Designing a nanobody against an anti-anti-sigma factor

The target is an anti-anti-sigma factor from Actinophytocola algeriensis, or possibly one domain of it.

Target sequence: MGEVDLTTAPLLSAQLELAEAVVVPPAPVILDLTRVTFFESAGVNVLLDHHGRCTELGTRLQVVGSRSVTRVLALVGVDKVIQVVSSQPGPPSESPSLA

Starting nanobody: QVQLQESGGGLVQAGGSLRLSCTASGRTFIIVRMGWFRQAPGKEREFVATVRWDGGSTDYADSVKGRFTISRDNAKNTVYLQMNSLKPEDTAVYYCAALVEILGRPGGYYLYWGQGTQVTVSS

A model of the two together, with the target as the first chain:
Amino acid sequence: MGEVDLTTAPLLSAQLELAEAVVVPPAPVILDLTRVTFFESAGVNVLLDHHGRCTELGTRLQVVGSRSVTRVLALVGVDKVIQVVSSQPGPPSESPSLA
Amino acid sequence: QVQLQESGGGLVQAGGSLRLSCTASGRTFIIVRMGWFRQAPGKEREFVATVRWDGGSTDYADSVKGRFTISRDNAKNTVYLQMNSLKPEDTAVYYCAALVEILGRPGGYYLYWGQGTQVTVSS
Repeated sequence: MGEVDLTTAPLLSAQLELAEAVVVPPAPVILDLTRVTFFESAGVNVLLDHHGRCTELGTRLQVVGSRSVTRVLALVGVDKVIQVVSSQPGPPSESPSLA
Repeated sequence: QVQLQESGGGLVQAGGSLRLSCTASGRTFIIVRMGWFRQAPGKEREFVATVRWDGGSTDYADSVKGRFTISRDNAKNTVYLQMNSLKPEDTAVYYCAALVEILGRPGGYYLYWGQGTQVTVSS
């Protein structure tokens, strides 16, 4: 699954609901979006809604995103509301197999 | 709960100008940021310009810097995009976006999109 759009956003929401049901605040709900290549407005609003739900639970939502997801969230200003961590080649621990 | 209404699109010759408007309306909300994105046929939606509602700081895509100016009218909940020196590559559907805080819900934010307005630049 490389896209979060109107048809896939309910699956994302369902996964967040399950995580929220078992979280022990103040531990965060962590969402791994590192395999997502396209992230449309429906997906952004799922994240914002669940930020509100996590806040009500006494916890926080943390998103780990691909470069493309992280860029979209920053351009719309969501990274100032939700903690967003970019997936990146780690400093010295990620070496390309050829380069 | 919040609706965005765009206007000002149309057909224009290269070198020409257009001014887009987008007004946010609805119940009890605070605008955090508004902006413009665009989508040409067969391409992903791309960022054009944004303005923070608090303080008015702006940012632009490199492809439009110096030609486009974003501005806001806080009293009217309206953002504008002045597009000058238009080129055929500016042809796209332009979408207004607004990040808002919904009052009465802690942590309640939502990103709204307009329906889009077509801008066509002929050579």

The site is largely helical, with nonpolar target residues such as V44, L48, L75 and V76 bordered by polar and charged ones. Numbering is sequential along each chain and follows no antibody scheme. Every structure and binding effect here is predicted by computer, and none is measured.

1. Q: With L99T/Y109F, is binding to the target tightened or loosened? A: Loosened, the prediction suggests. In the starting CDR3, L99 rests on target L48 and G77, and Y109 on target H51 and V81. The substitutions shrink one side chain and remove the other's hydroxyl, but with no reliable pose, neither can be singled out.

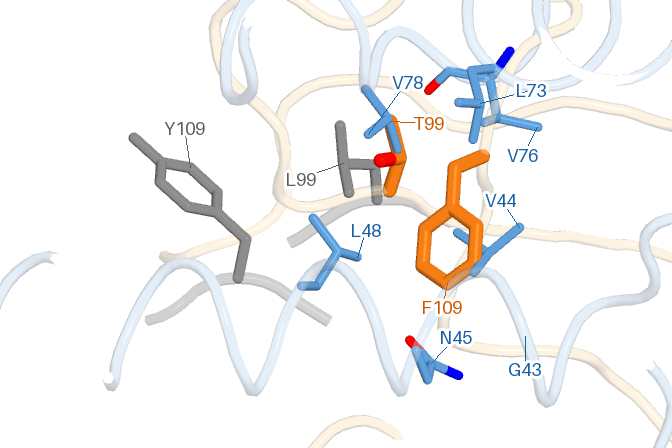
L99T/Y109F laid onto the earlier pose near target V44, L48 and V78, with old side chains gray, new ones orange and target residues blue. Only one of the repeated predictions is pictured each time, with dashes for its possible hydrogen bonds; some don't hold up in repeat predictions, and the text doesn't count them.

2. Q: Is Y110T/L111A a gain-of-affinity pair? A: No, predicted affinity falls. In CDR3, Y110 lies against target N45, while L111 covers target V44 and V76 and hydrogen bonds to N45 through its backbone. Smaller side chains probably cover less of this surface, though the new pose is uncertain.

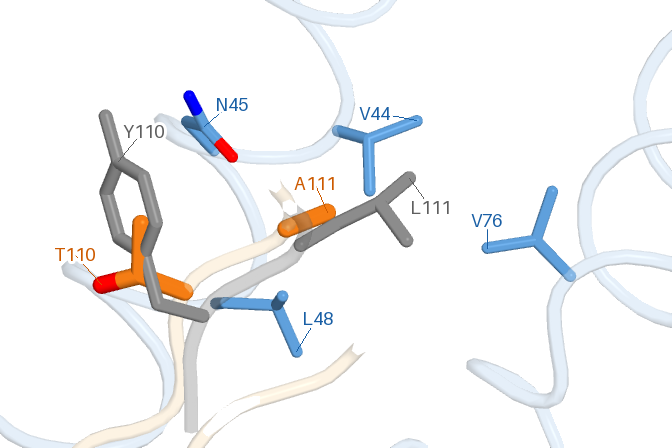
Y110T/L111A beside target V44, N45, L48 and V76.

3. Q: Is the R33N/D59E version a better binder than the best design so far? A: Yes, it is predicted to be far better, and both substitutions are kept. In CDR1, N33 retains arginine's contacts with target V76 and G77 and adds a hydrogen bond to the target's L75 backbone. In CDR2, D59 has no lasting contact, whereas the longer E59 forms a salt bridge with target R71 and touches L75. The framework also gains contacts with target S97 and L98. Either substitution, or both, could drive the gain.

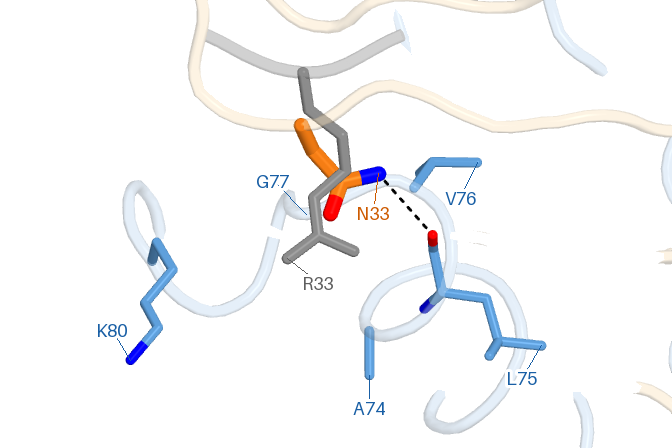
R33N beside target L75, V76 and G77.

4. Q: Is N33L harmful or helpful to the complex? A: Harmful, as modelled. Leucine touches target V76 but loses G77, and its side chain cannot hydrogen bond to the target's L75 backbone. Hydrogen bonds from binder E44, R45 and T50 also disappear, suggesting that asparagine helps seat the wider interface.

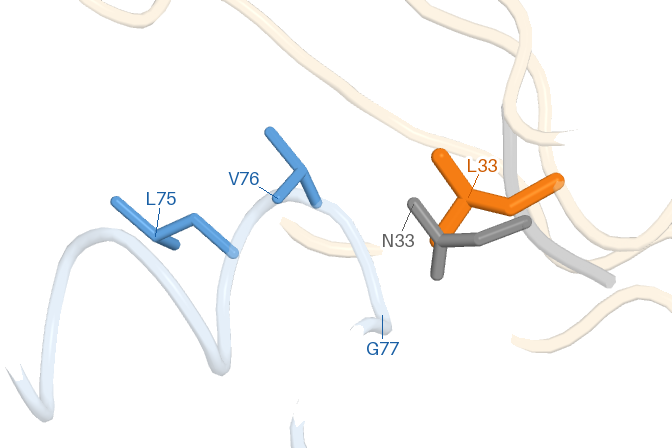
N33L beside target L75, V76 and G77.

5. Q: Does T50G/G107R tighten or loosen binding? A: It is predicted to loosen it greatly. T50 in CDR2 hydrogen bonds to the target's L75 backbone, and G107 in CDR3 grazes target L48, H51, G52 and T55. Glycine lacks threonine's hydroxyl and arginine may crowd the helix, but no dependable pose emerges to test either idea.

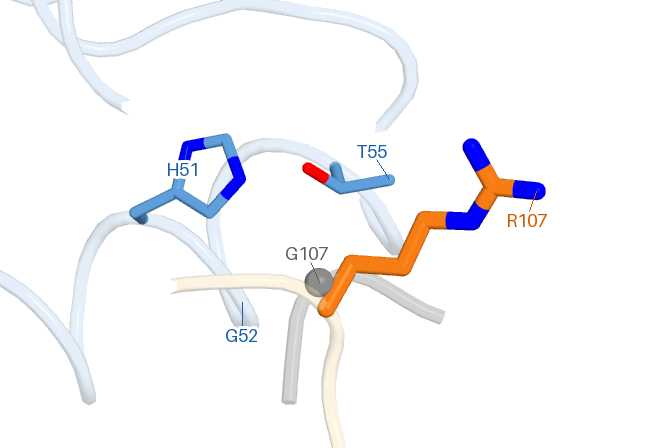
G107R laid onto the earlier pose near target H51, G52 and T55.

6. Q: Is Y110D a gain-of-affinity substitution? A: No, computed affinity drops sharply. Tyrosine's contact with target N45 gives way to a carboxylate close to target D49. The two negative charges probably repel.

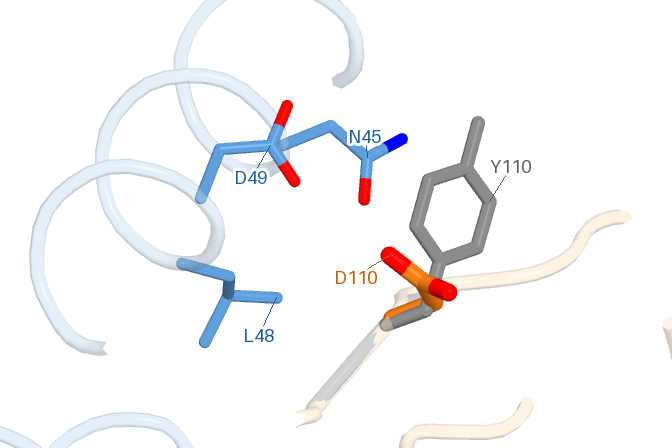
Y110D beside target N45, L48 and D49.

7. Q: Does R52L make a better binder than the best design so far? A: No, a poorer one is predicted. R52 in CDR2 hydrogen bonds to the target's A74 backbone and pairs with target D79, despite lying against the like-charged target K80. Leucine keeps only the K80 contact, and binder N33 loses its contacts too. These losses seem to outweigh any relief from repulsion.

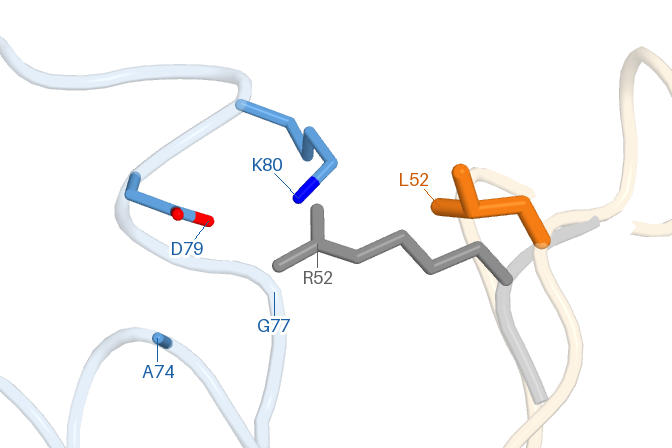
R52L beside target A74, D79 and K80.

8. Q: Is R52E/Y110R harmful or helpful? A: Helpful, by prediction, and both are carried forward. E52 gives up arginine's bonds to target A74 and D79 but stays against K80 without the charge conflict. R110 keeps the contact with target N45 and adds a salt bridge to D49. Both charges suit their nearest partners, though this design cannot divide the credit.

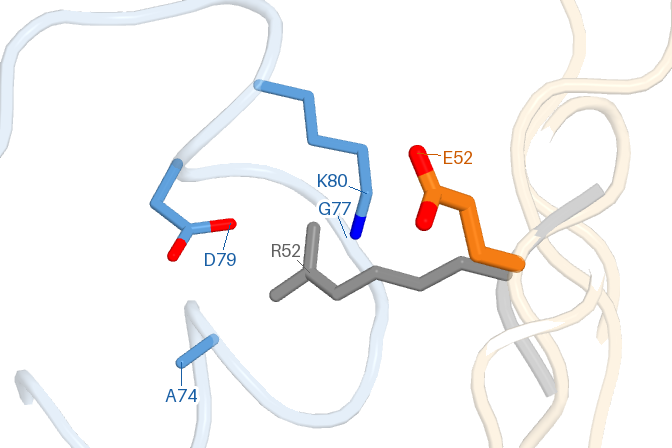
R52E beside target A74, D79 and K80.

9. Q: With Y109I, is binding tightened or loosened? A: Much loosened, in the prediction. Tyrosine now spans target L48, H51 and V81, while isoleucine misses H51. A new contact between binder L99 and target V78 does not compensate, so the reach of the tyrosine side chain seems important.

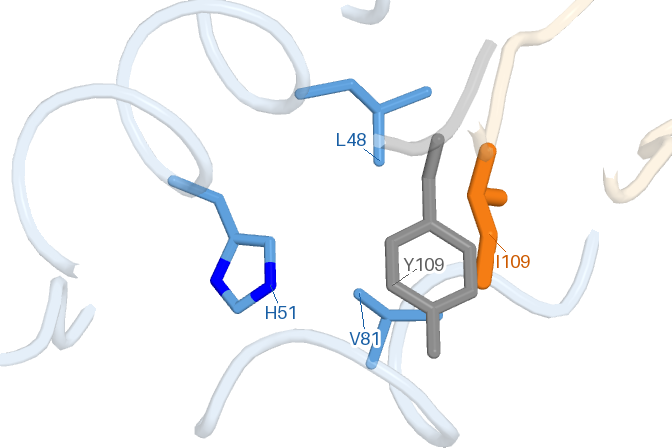
Y109I beside target L48, H51 and V81.

10. Q: Does R110L raise affinity? A: No, it greatly reduces predicted affinity. Leucine still lies against target N45 but cannot form the salt bridge with D49. This single change points to the value of a positive charge here.

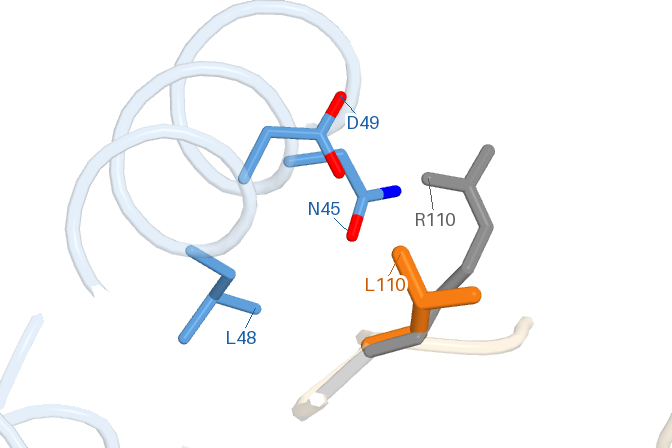
R110L beside target N45, L48 and D49.

11. Q: Is the L111I version better than the best design so far? A: No, it is expected to bind less well. Both residues touch target V44 and V76 and make the backbone hydrogen bond to N45. The contacts do not explain the loss, though isoleucine's branch near the backbone may fit less comfortably.

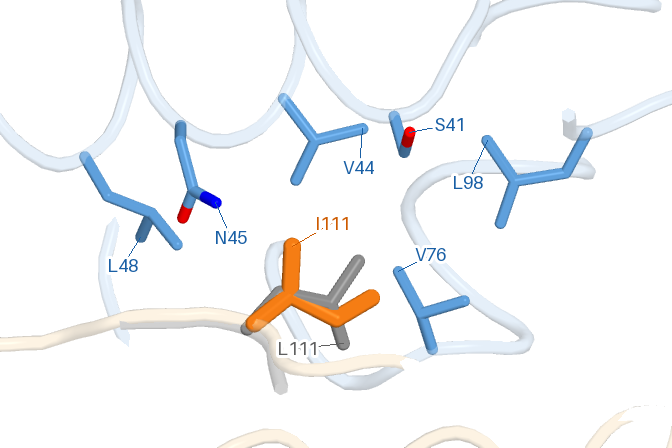
L111I beside target V44, N45 and V76.

12. Q: Does L99D/L111I harm or help the complex? A: It does great harm, as computed. L99 sits on target L48 and G77, and L111 on target V44 and V76. L111I is already unfavorable alone, and a charge on this nonpolar patch plausibly adds to the cost, but the pose cannot be trusted.

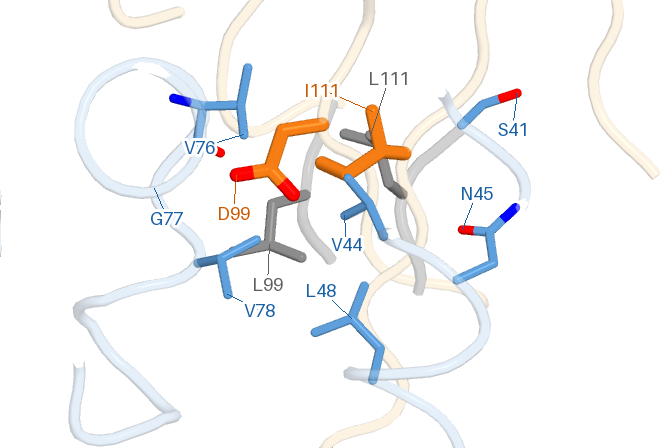
L99D/L111I beside target V44, L48, V76 and G77.

13. Q: With L111F, is binding tightened or loosened? A: Tightened, by the look of the model, so F111 is kept. Phenylalanine preserves leucine's contacts with target V44, V76 and N45 and also reaches target S41 and L98. Binder L99 gains target V78. The broad ring appears to fill this space more completely.

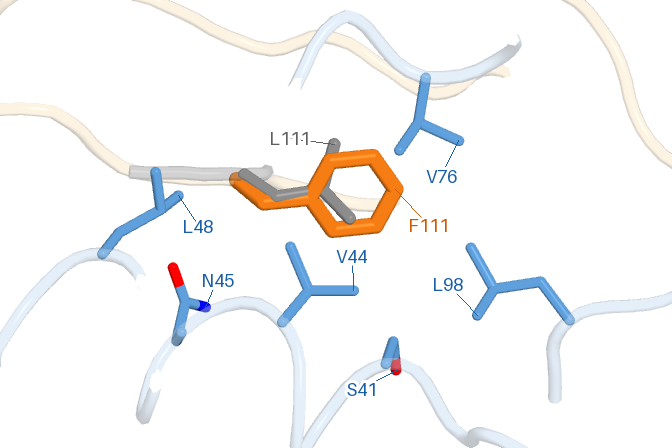
L111F beside target S41, V44, V76 and L98.

14. Q: Is E52L/G107S a gain-of-affinity pair? A: No, predicted affinity is about the same, and the pair is not kept. By now E52 forms a salt bridge with target K80, which leucine reduces to simple packing. S107 loses glycine's faint contacts around target H51. The salt bridge seems dispensable, unless the two substitutions offset each other.

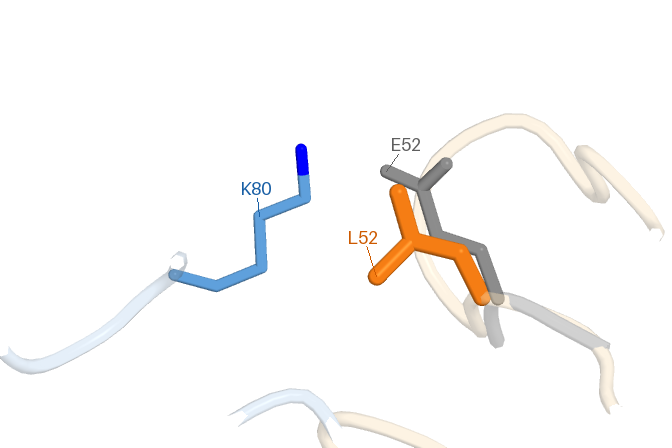
E52L beside target K80.

15. Q: Does N33P/F111L give a better binder than the best design so far? A: No, a far poorer one is predicted. Proline lacks the amide that bonds to the target's L75 backbone, and leucine gives up the ring that reaches target S41 and L98. Both may matter, but the model settles on no credible pose.

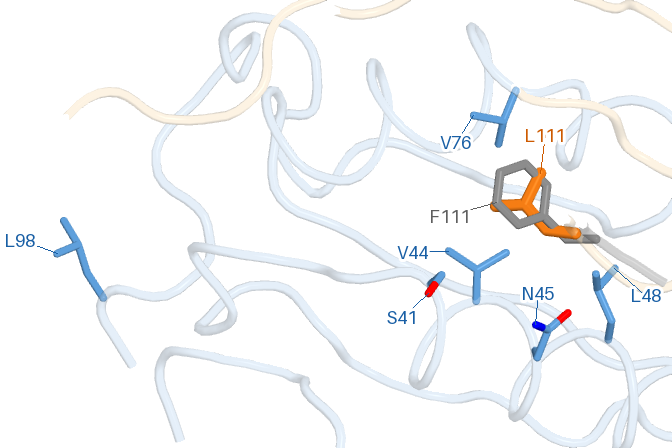
F111L beside target S41, V44, V76 and L98.

16. Q: Is T50I/L99I harmful or helpful? A: Harmful, the computation suggests. I50 loses the hydrogen bond to the target's L75 backbone and only brushes that region. I99 keeps target G77 and V78 but loses L48. Binder V32 and N33 also lose packing, so the cost may be spread across the interface.

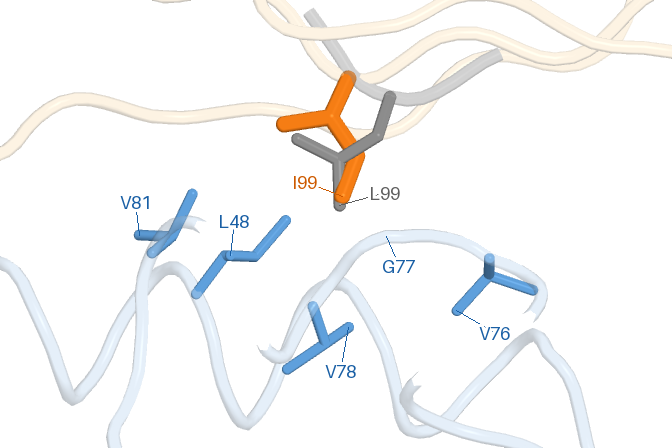
L99I beside target L48, G77 and V78.

17. Q: Does E59Y/R110Y tighten or loosen binding? A: Predicted binding is far looser. The salt bridges to target R71 and D49 both vanish. Y59 only skims target L75, Y110 only skims target N45 and L48, and binder L99 loses target V78. A new hydrogen bond from binder N33 to target K80 apparently cannot make up for this.

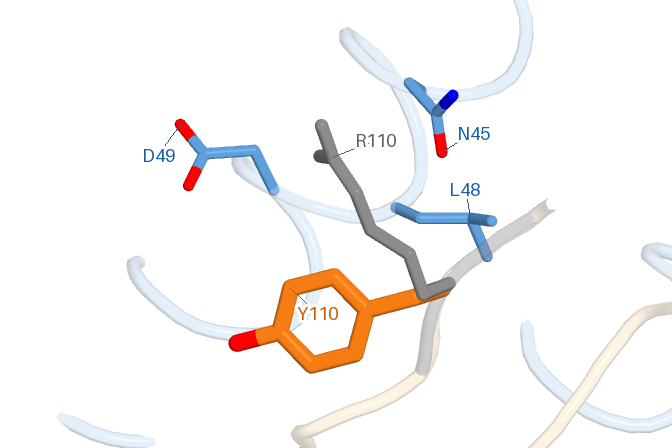
R110Y beside target N45, L48 and D49.

18. Q: Does Y109V/F111V raise affinity? A: No, modelled affinity falls steeply. Y109 covers target L48, H51 and V81, and F111 covers target S41, V44, V76 and L98. Valines are probably too short to replace these rings, though no reliable pose confirms it.

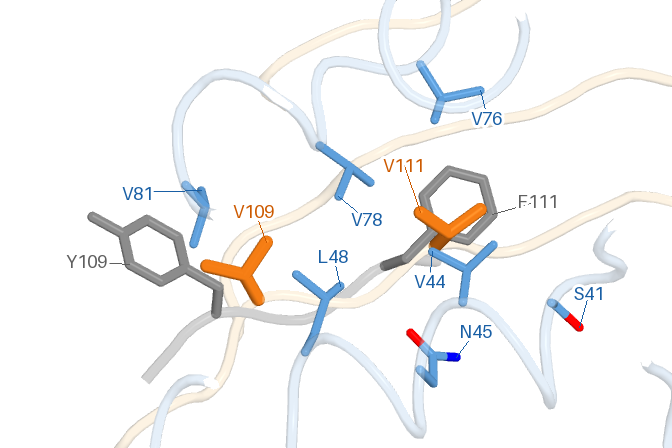
Y109V/F111V beside target V44, L48, V76 and V81.

The best design overall is design 13, which carries R33N/R52E/D59E/Y110R/L111F. It is predicted to bind far better than the start, with a confidently modelled interface.

Final nanobody: QVQLQESGGGLVQAGGSLRLSCTASGRTFIIVNMGWFRQAPGKEREFVATVEWDGGSTEYADSVKGRFTISRDNAKNTVYLQMNSLKPEDTAVYYCAALVEILGRPGGYRFYWGQGTQVTVSS

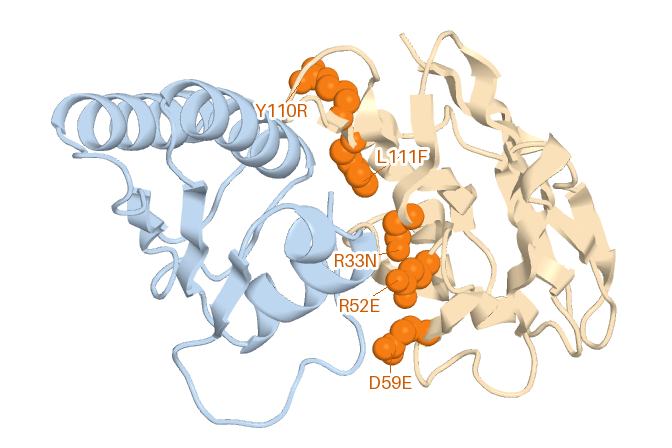
The final complex, with the target pale blue, the binder pale orange and side chains that differ from the start as orange spheres.

What does this target want from a binder? The predictions favor large side chains in CDR3: phenylalanine at 111 over target V44 and V76, and tyrosine at 109 across target L48, H51 and V81. They also favor arginine at 110, opposite target D49, and asparagine at 33, bonded to the target's L75 backbone.

Glutamate at 59 facing target R71, threonine at 50 and leucine at 99 also look worth keeping, though each is changed only alongside another substitution. Position 52 appears more tolerant in the later designs. Framework residues F37, F47 and W113, which complete the modelled interface, are untested.

The predictions argue against an acidic or uncharged residue at 110, smaller or beta-branched side chains at 109 and 111, and nonpolar replacements that give up the hydrogen bonds to the target's L75 backbone.